Redesigning a nanobody against a helical face of an RCK C-terminal domain-containing protein

The site on this target is a helical surface with two characters. Part of it is greasy and asks for shape and hydrophobic contact. Around that lie arginines and aspartates, so a charge that suits one spot can be repelled a short distance away. The binder is a nanobody, and the target is the RCK C-terminal domain-containing protein from Actinomycetota. The structures and the binding outcomes described here were all computed; none was measured.

Target sequence: MADDGDDAHRELRRVVDRLRSMPLTRLGLHAVAARVLAQDLADRGADLAGHQRYVVPDVGDAAVGDQVAVTGRDLLVLTGPGDTQWLAGRLRDFRLDL

Starting nanobody sequence: QVQLVESGGGLVQAGGSLRLSCVVSGSISSRTVMGWYRQAPGKQRELVAAITSGGNAYYVDSVKGRFTISKDNAKKTVYLQMNSLKPEDTADYFCNLDIGEDGGGEVWGQGTQVTVSS

Folding the sequences together gives this model.
């Protein structure tokens, strides 16, 4: 059964797909902003889980799509289906510059 | 049809400052992301700073606290204020735009040389 109407899942998929498909030269303008996004998602997830925040490591521009994917999916699990507006908005704001 | 012209490069002593300008000619959307790259001899071109359409600035670690990217939308100009310059900042500096998916991606300028002497 598809997640009905969950804008955050759709926005996450769109962001991750675009980051993974960009040529590396174009990705360069967005890579630092994408790592900041992944860090924001990781921080929110750690806070909701009651865990200490950690630094999302810089392992190269090519990894930023995967980093957003992992941190975003973890946060979706913690947030639950009815409380995803912050995540959807954060992802949408980032996606609109891609 | 979109063209970028960089200026402001030159020779400066370590510890000095320079301000680079990049003037955009042609039509660009309000969703354009802009940035500066640099390339030292024998090295790959690397990002220095980027500024989003909304004005959020991002920097690589090696220039944080020393360089400031800004833009003036009315003048269609992107700036890079470079302070506390080091010899390792010596490079050709290139302005770059991402004009979105429909525009074919990226536009580059010809570059402006920055040389920092010790």
């Amino acid at each position: 059964m598809a997640d009905d109407g969950d804008d955050a899942h759709r926005e996450l998929r769109r962001v991750v797909d675009r980051l993974r498909s960009m040529p590396l030269t174009r990705l360069g303008l967005h890579a630092v902003a994408a790592r900041v996004l992944a860090q924001d998602l990781a921080d929110r997830g750690a806070d909701l889980a009651g865990h200490q925040r950690y630094v999302v490591p810089d392992v190269g521009d090519a990894a930023v799509g995967d980093q957003v994917a992992v941190t975003g999916r973890d946060l979706l699990v913690l947030t639950g289906p009815g409380d995803t507006q912050w995540l959807a908005g954060r992802l949408r704001d980032f996606r609109l510059d891609l | 049809q979109v063209q970028l012209v960089e200026s402001g490069g030159g020779l400066v002593q370590a510890g000095g400052s320079l301000r680079l300008s990049c003037v955009v000619s042609g039509s660009i959307s309000s969703r354009t992301v802009m940035g500066w790259y640099r390339q030292a001899p024998g090295k790959q071109r690397e990002l220095v700073a980027a500024i989003t359409s909304g004005g959020n600035a991002y920097y690589v670690d090696s220039v944080k606290g020393r360089f400031t990217i800004s833009k003036d939308n009315a003048k269609k100009t992107v700036y890079l204020q470079m302070n506390s310059l080091k010899p390792e900042d010596t490079a050709d500096y290139f302005c770059n735009l991402d004009i979105g998916e429909d525009g074919g991606g990226e536009v580059w300028g010809q570059g402006t040389q920055v040389t920092v002497s010790s």

Numbering is sequential along each chain. In the starting model, the binder's Tyr58, in CDR2, packed against Val32, Ala33 and Val36 of the target, while Tyr37, Leu47 and Ala50 gathered around target Leu29. Charged and polar contacts surrounded this core. Binder Asp98, in CDR3, formed a salt bridge with target Arg26, and binder Arg31, in CDR1, formed one with target Asp97. This starting design was the first reference.

The first variant was G105P, late in CDR3, where Gly105 only grazed target Arg26. Introducing G105P into the binder was predicted to lower its affinity for the target by a wide margin, so the reference stayed unchanged. The model no longer placed the binder with confidence, leaving no contacts to interpret. A likely reason is that proline stiffened a stretch of loop that needed glycine's freedom.

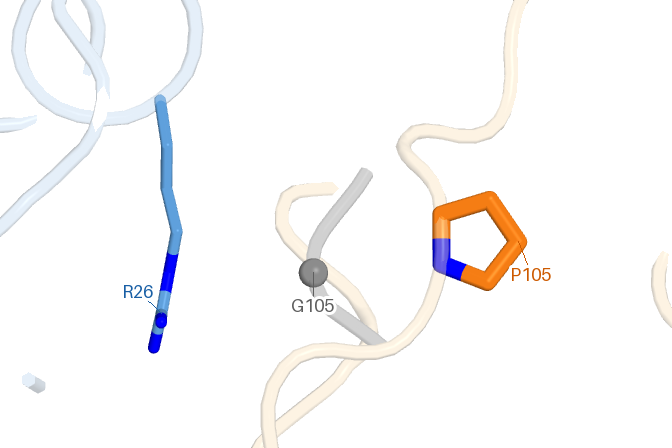
Close-up of G105P laid onto the earlier design's pose, with the old side chain gray, the new one orange and target Arg26 blue. Each close-up shows one of several predicted models, with close polar atoms joined by dashes; some don't hold up in repeat predictions, and the text doesn't count them.

Next came E106T, one position further along CDR3. Glu106 had hydrogen-bonded to target Thr25 and packed against it. The predicted effect of E106T on binding was favorable, and the variant became the new reference. Thr106 left Thr25 and packed against target Arg26 instead. The smaller side chain may simply fit better here, although the loss of a hydrogen bond means the contacts do not fully explain the gain.

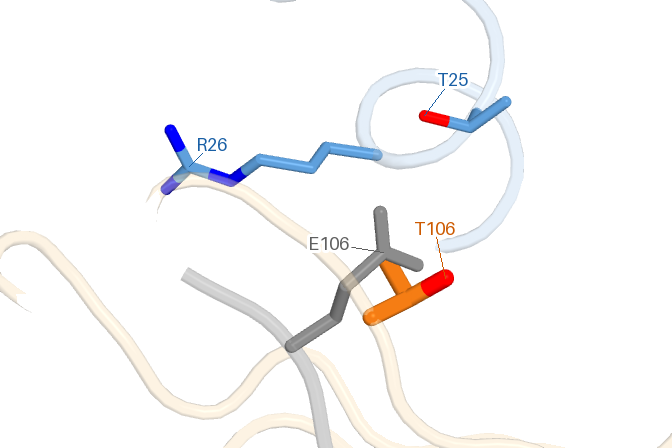
Close-up of E106T with target Thr25 and Arg26.

R31Y changed CDR1. In the current reference, Arg31 lay near target Arg18, a pairing of like charges that should be unfavorable. Binding of the target by this binder after R31Y was nonetheless predicted to deteriorate severely, and the edit was dropped. No confident placement remained for Tyr31. Removing the repulsion evidently did not compensate for whatever else was lost, perhaps because the bulky ring could not be accommodated.

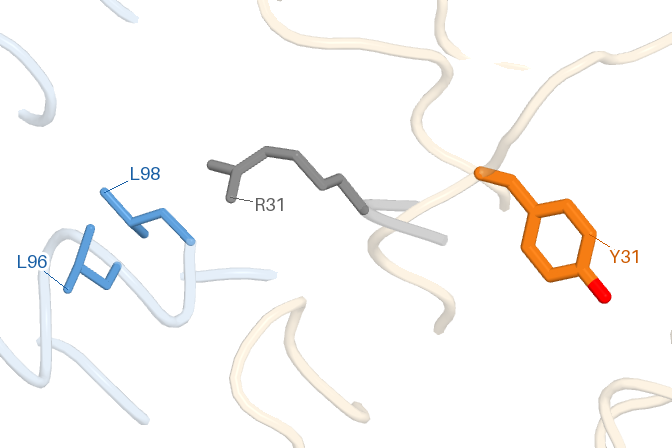
Close-up of R31Y laid onto the earlier design's pose, with target Leu96 and Leu98.

N96L lay at the start of CDR3, where Asn96 packed against target Leu29. Introducing N96L into the binder was predicted to lower its affinity for the target greatly, and the reference was kept. Yet Leu96 still packed against Leu29 and also reached Thr25, which binder Trp108 now touched as well. More contact accompanied a much poorer prediction, so the contacts do not account for this result.

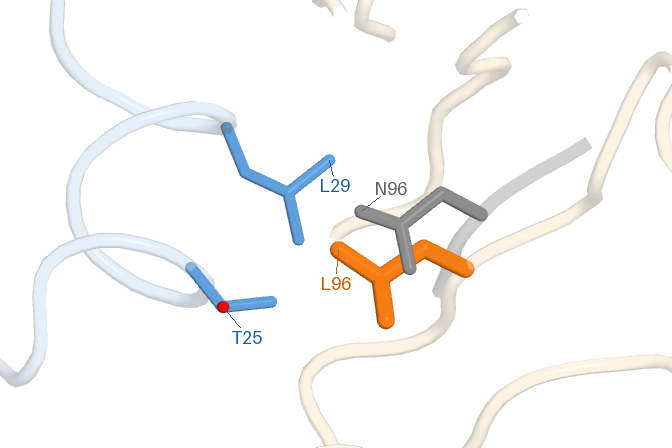
Close-up of N96L with target Thr25 and Leu29.

V33I added a single methylene group in CDR1, where Val33 packed against target His30. The predicted effect of V33I on binding was strongly detrimental, and the edit was not carried forward. Ile33 kept His30 and gained Leu29, but binder Ala50 lost its own packing on Leu29. The larger side chain probably crowded a neighbor out of a tight space.

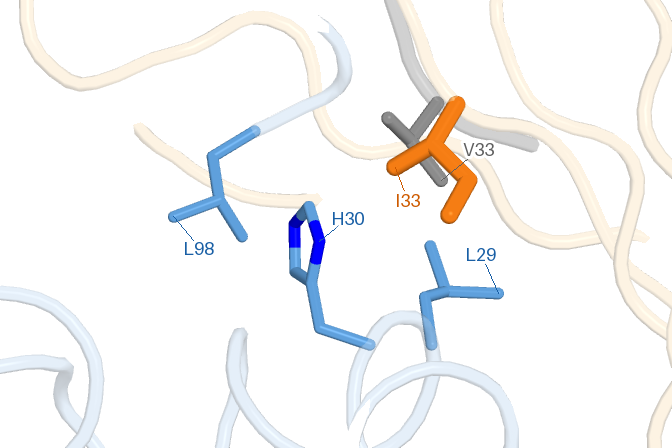
Close-up of V33I with target Leu29, His30 and Leu98.

G35M + Y58F paired an edit at the end of CDR1 with one in CDR2. Gly35 only skimmed target Leu29, whereas Tyr58 packed on Val32, Ala33 and Val36. Binding of the target by this binder after G35M + Y58F was predicted to deteriorate sharply, so the reference stood. Neither new residue had a reliable position. A long methionine in place of glycine is a plausible cause, but the pair cannot show which edit did the harm.

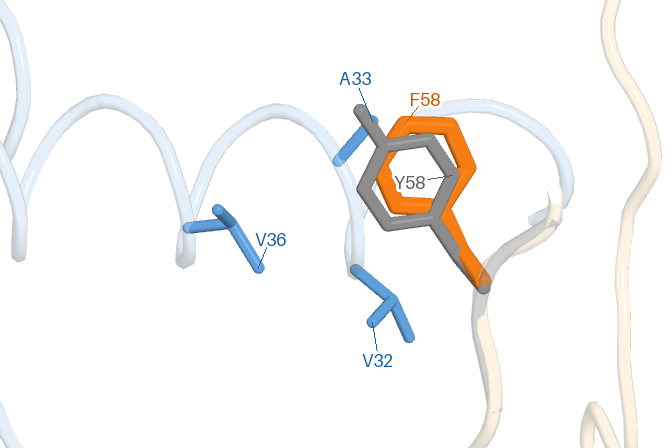
Close-up of Y58F laid onto the earlier design's pose, with target Val32, Ala33 and Val36.

D98G tested the charged center of CDR3. Asp98 formed a salt bridge with target Arg26, packed against it and hydrogen-bonded to His30. Introducing D98G into the binder was predicted to lower its affinity for the target dramatically, and Asp98 was retained. The binder lost its confident pose. Glycine offers neither the negative charge nor the side chain needed for these contacts, which is probably why.

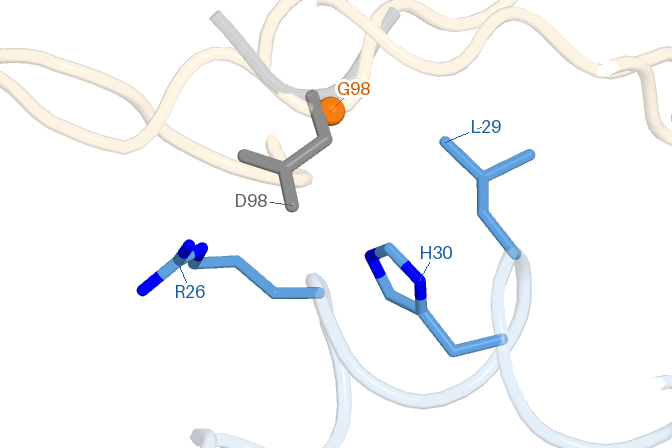
Close-up of D98G laid onto the earlier design's pose, with target Arg26, Leu29 and His30.

G54S + G103P changed CDR2 and CDR3 together. Gly54 made a backbone hydrogen bond to target Asp97, while Gly103 had no steady contact with the target. The predicted effect of G54S + G103P on binding was favorable, and this double variant became the reference. Ser54 kept the backbone bond and added a side-chain hydrogen bond to Asp97. Binder Ser53 also bonded to Asp97, and the backbone of Gly100 bonded to Arg26. The added hydroxyl beside an aspartate is a reasonable explanation, but Pro103 may have contributed without touching the target.

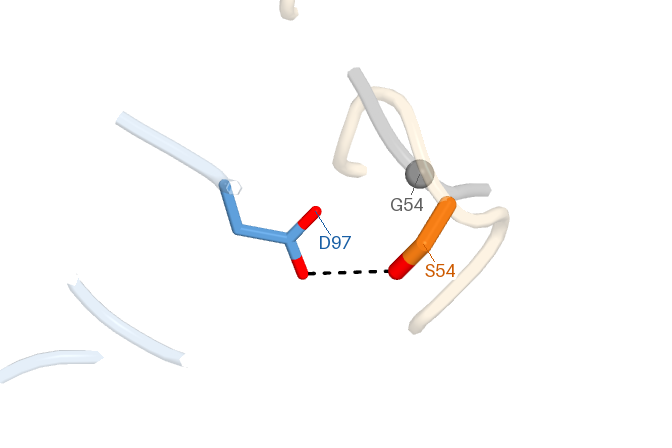
Close-up of G54S with target Asp97.

T52P + I99D again spanned CDR2 and CDR3. Thr52 hydrogen-bonded to target Asp97 and packed against it; Ile99 made no steady contact. Binding of the target by this binder after T52P + I99D was predicted to deteriorate markedly, and neither edit was kept. No confident pose survived. Proline lacks the hydroxyl that threonine offered to Asp97, which may explain the loss, though the share due to Asp99 could not be separated.

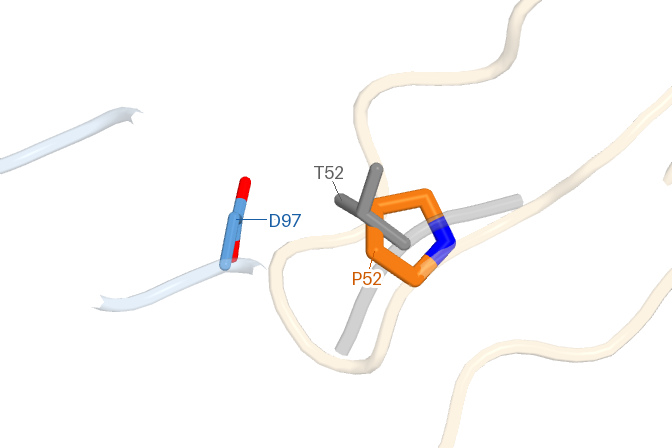
Close-up of T52P laid onto the earlier design's pose, with target Asp97.

G100S altered a CDR3 glycine whose backbone hydrogen-bonded to target Arg26. Introducing G100S into the binder was predicted to lower its affinity for the target, though less drastically than many earlier edits, and Gly100 remained. Ser100 hardly reached Arg26 and the backbone bond disappeared, while binder Arg31 moved close to target Arg18. The extra side chain may have disturbed the loop's approach.

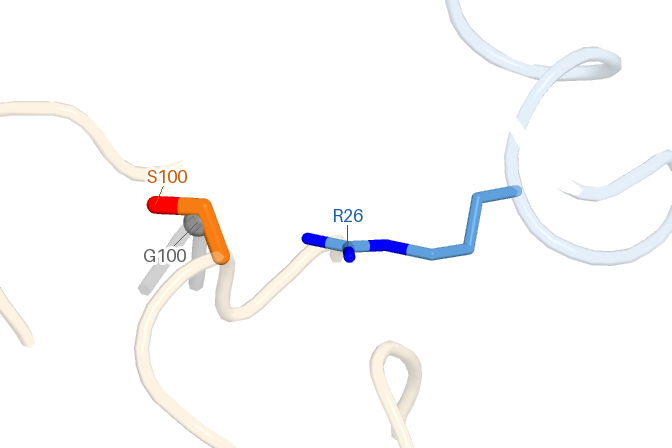
Close-up of G100S with target Arg26.

N56R + I99D brought the aspartate at position 99 back with a different partner. Asn56, in CDR2, hydrogen-bonded to target Asp97, and Ile99 still lacked a steady contact. The predicted effect of N56R + I99D on binding was favorable, and both edits entered the reference. Arg56 gave up the bond to Asp97 and sat near target Arg90, an unfavorable pairing, and binder Arg31 again lay near Arg18. In CDR3, the backbones of Asp99 and Asp102 now bonded to Arg26, while that of Gly100 no longer did. Added negative charge near Arg26 may have helped, but the pair does not isolate it.

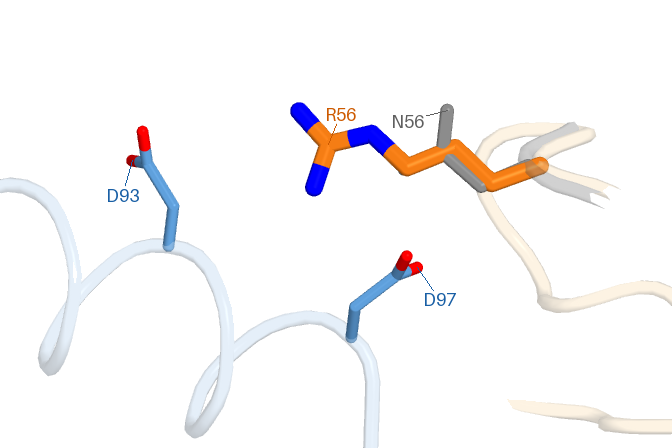
Close-up of N56R with target Asp93 and Asp97.

R31K + S54I changed CDR1 and CDR2. Arg31 lay near target Arg18 but also hydrogen-bonded to the backbone of Leu98; Ser54 bonded to Asp97 through both backbone and side chain. Binding of the target by this binder after R31K + S54I was predicted to deteriorate heavily, and the reference was retained. Lys31 bonded to the backbone of Leu96 instead, and Ile54 merely packed against Asp97. Isoleucine cannot hydrogen-bond through its side chain, a likely part of the cost, though the lysine may share the blame.

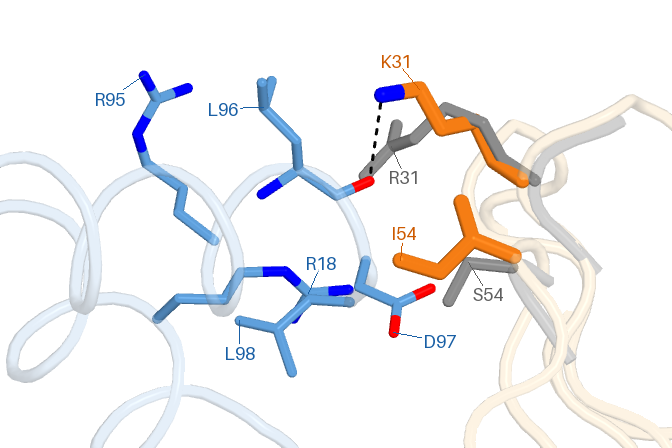
Close-up of R31K and S54I with target Arg18, Arg95, Leu96, Asp97 and Leu98.

S54A + Y58F removed a hydroxyl from each of two CDR2 residues. Ser54 held Asp97 with two kinds of hydrogen bond, and Tyr58 packed on Val32, Ala33 and Val36. Introducing S54A + Y58F into the binder was predicted to lower its affinity for the target, and the reference did not change. Ala54 kept only the backbone bond, while Phe58 preserved all of the tyrosine's packing. The missing serine hydroxyl is the more visible loss, but the two edits were not tested apart.

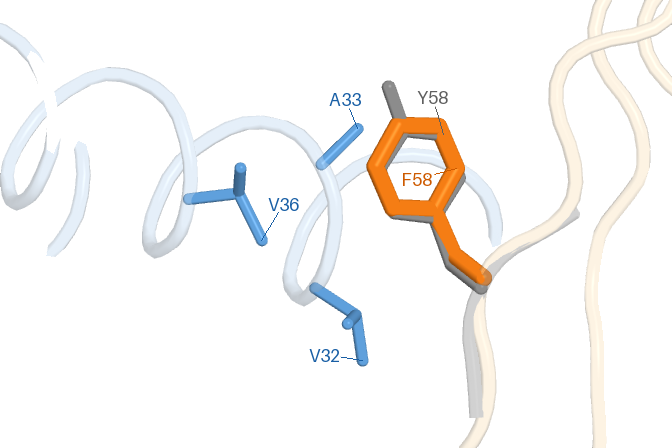
Close-up of Y58F with target Val32, Ala33 and Val36.

Y59M + L97Y touched residues at the margin of the site. Tyr59, in CDR2, just brushed target Val32, and Leu97, in CDR3, just brushed Leu29. The predicted effect of Y59M + L97Y on binding was severely detrimental, and both original residues stayed. The confident pose was gone. Such slight contacts do not explain so large a drop, nor can it be assigned to either edit.

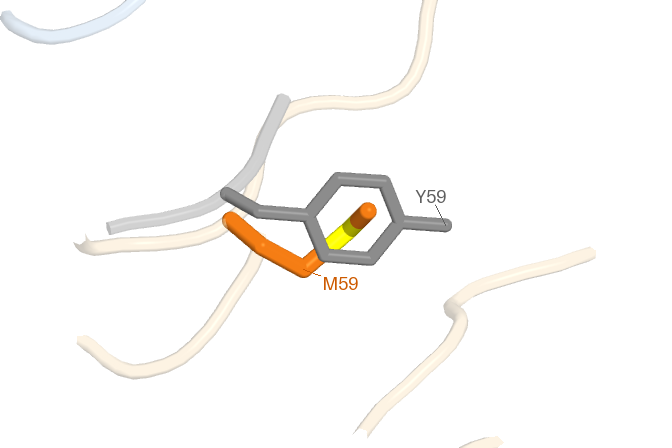
Close-up of Y59M, with no target residue close enough to be drawn.

S54D + R56N returned to CDR2. Ser54 formed its backbone and side-chain hydrogen bonds to target Asp97, and Arg56 sat near Arg90. Binding of the target by this binder after S54D + R56N was predicted to deteriorate profoundly, leaving the reference in place. Neither residue could be placed confidently. An aspartate at position 54 would put negative charge near Asp97, so repulsion is a likely contributor, with the effect of Asn56 unresolved.

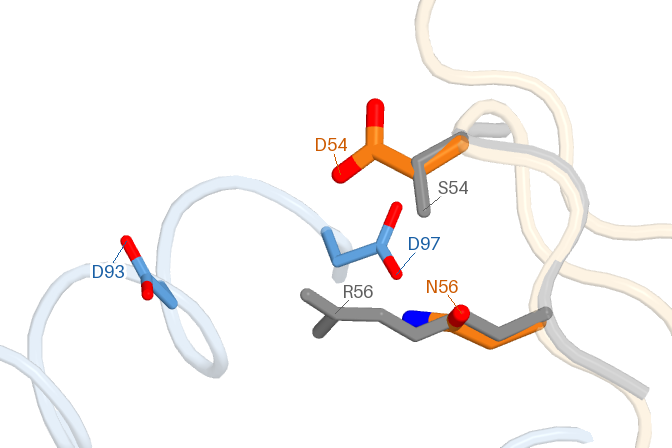
Close-up of S54D and R56N laid onto the earlier design's pose, with target Asp93 and Asp97.

G35Y revisited the end of CDR1, this time alone. Gly35 still only skimmed target Leu29. Introducing G35Y into the binder was predicted to lower its affinity for the target very substantially, and glycine was kept. The pose was no longer reliable. A large aromatic side chain probably had no room where glycine had none at all.

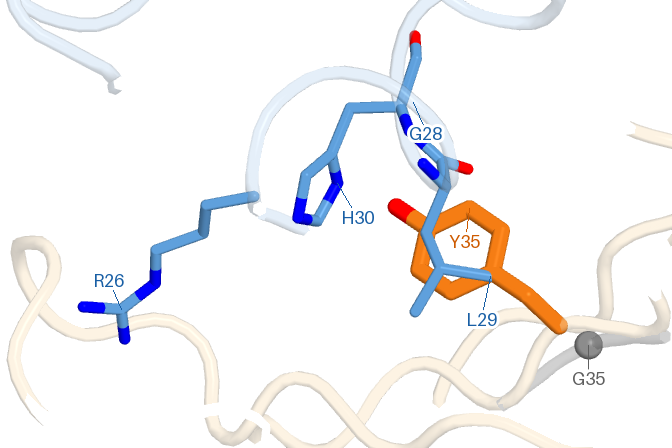
Close-up of G35Y laid onto the earlier design's pose, with target Arg26, Gly28, Leu29 and His30.

D102S changed a CDR3 residue whose backbone hydrogen-bonded to target Arg26. The predicted effect of D102S on binding was neutral, and the reference was left as it was. Ser102 scarcely met Arg26, and the backbone bond from Asp99 vanished too. These backbone bonds therefore seem dispensable, perhaps because Asp98 carries the main charged contact with Arg26.

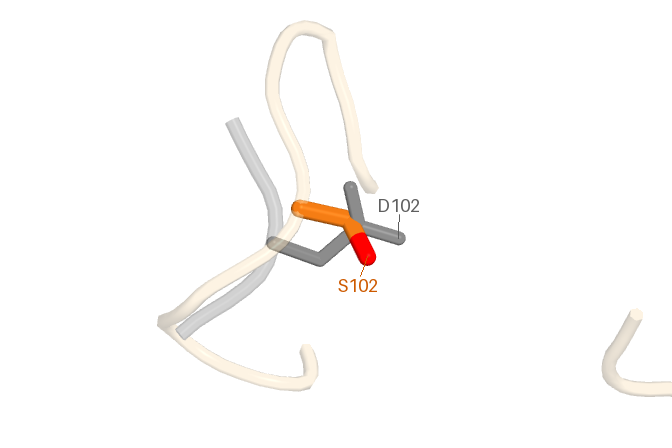
Close-up of D102S, with no target residue close enough to be drawn.

T52I tested CDR2 position 52 by itself. Thr52 both hydrogen-bonded to target Asp97 and packed against it. Binding of the target by this binder after T52I was predicted to deteriorate to a large degree, and threonine stayed. Ile52 still packed on Asp97 but could not hydrogen-bond through its side chain. Both bonds from Ser54 to Asp97 were lost as well, although Val33 gained contact with Leu29. Losing polar contacts around an aspartate probably outweighed that added packing.

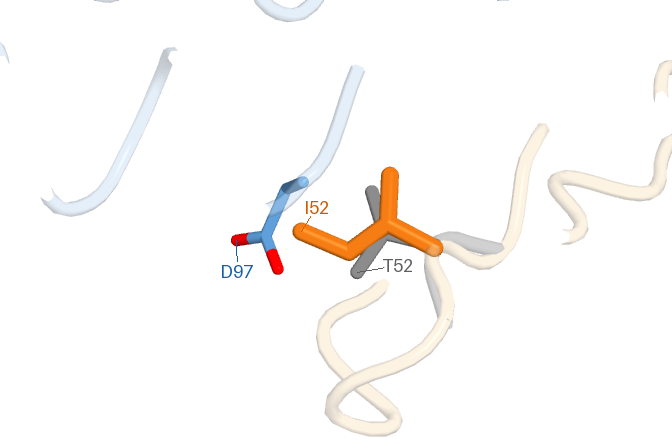
Close-up of T52I with target Asp97.

The best design was thus the reference set by N56R + I99D, which also carried E106T, G54S and G103P. It was predicted to bind far better than the starting nanobody, with a confidently modelled interface.

Final nanobody sequence: QVQLVESGGGLVQAGGSLRLSCVVSGSISSRTVMGWYRQAPGKQRELVAAITSSGRAYYVDSVKGRFTISKDNAKKTVYLQMNSLKPEDTADYFCNLDDGEDPGGTVWGQGTQVTVSS

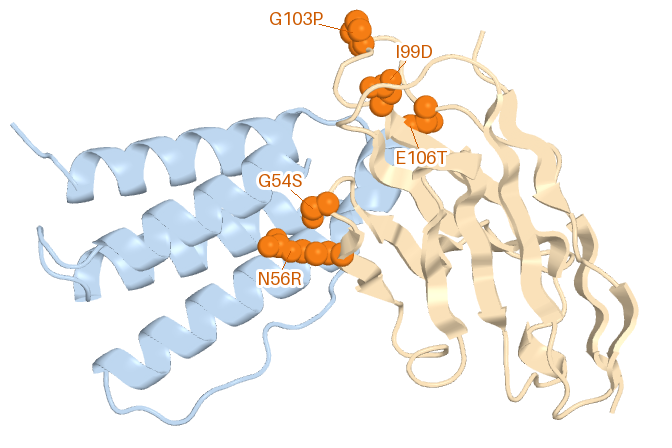
The whole final complex, with the target pale blue, the binder pale orange and the side chains that differ from the start shown as orange spheres.

What the predictions favor is a compact greasy center ringed by well-matched polar groups. Near target Leu29 and His30, they favor Val33 and Gly35 in the binder: a slightly larger residue at 33 was costly, as was tyrosine at 35. An aromatic residue at 58 packs on Val32, Ala33 and Val36; phenylalanine kept that packing, but its own effect remains unknown. Asn96 was preferred to leucine beside Leu29, for reasons the contacts do not reveal.

Target Asp97 wants small hydroxyl side chains in CDR2. Thr52 has the clearest support, since isoleucine alone was harmful there. Ser54 is supported less directly, because every edit at that position came with another. Greasy or acidic replacements near Asp97 are best avoided. Arg31 was preferred to tyrosine despite its closeness to Arg18, while lysine was tried only in a pair.

Target Arg26 wants the negative charge of Asp98, and Thr106 was preferred to glutamate nearby. Gly100 and Gly105 are best left alone, whereas position 102 tolerated serine. Arg56, Asp99 and Pro103 belong to favorable pairs, so their separate contributions are still open. Throughout the run, extra contacts alone were a poor guide: a new side chain also had to leave its neighbors in place.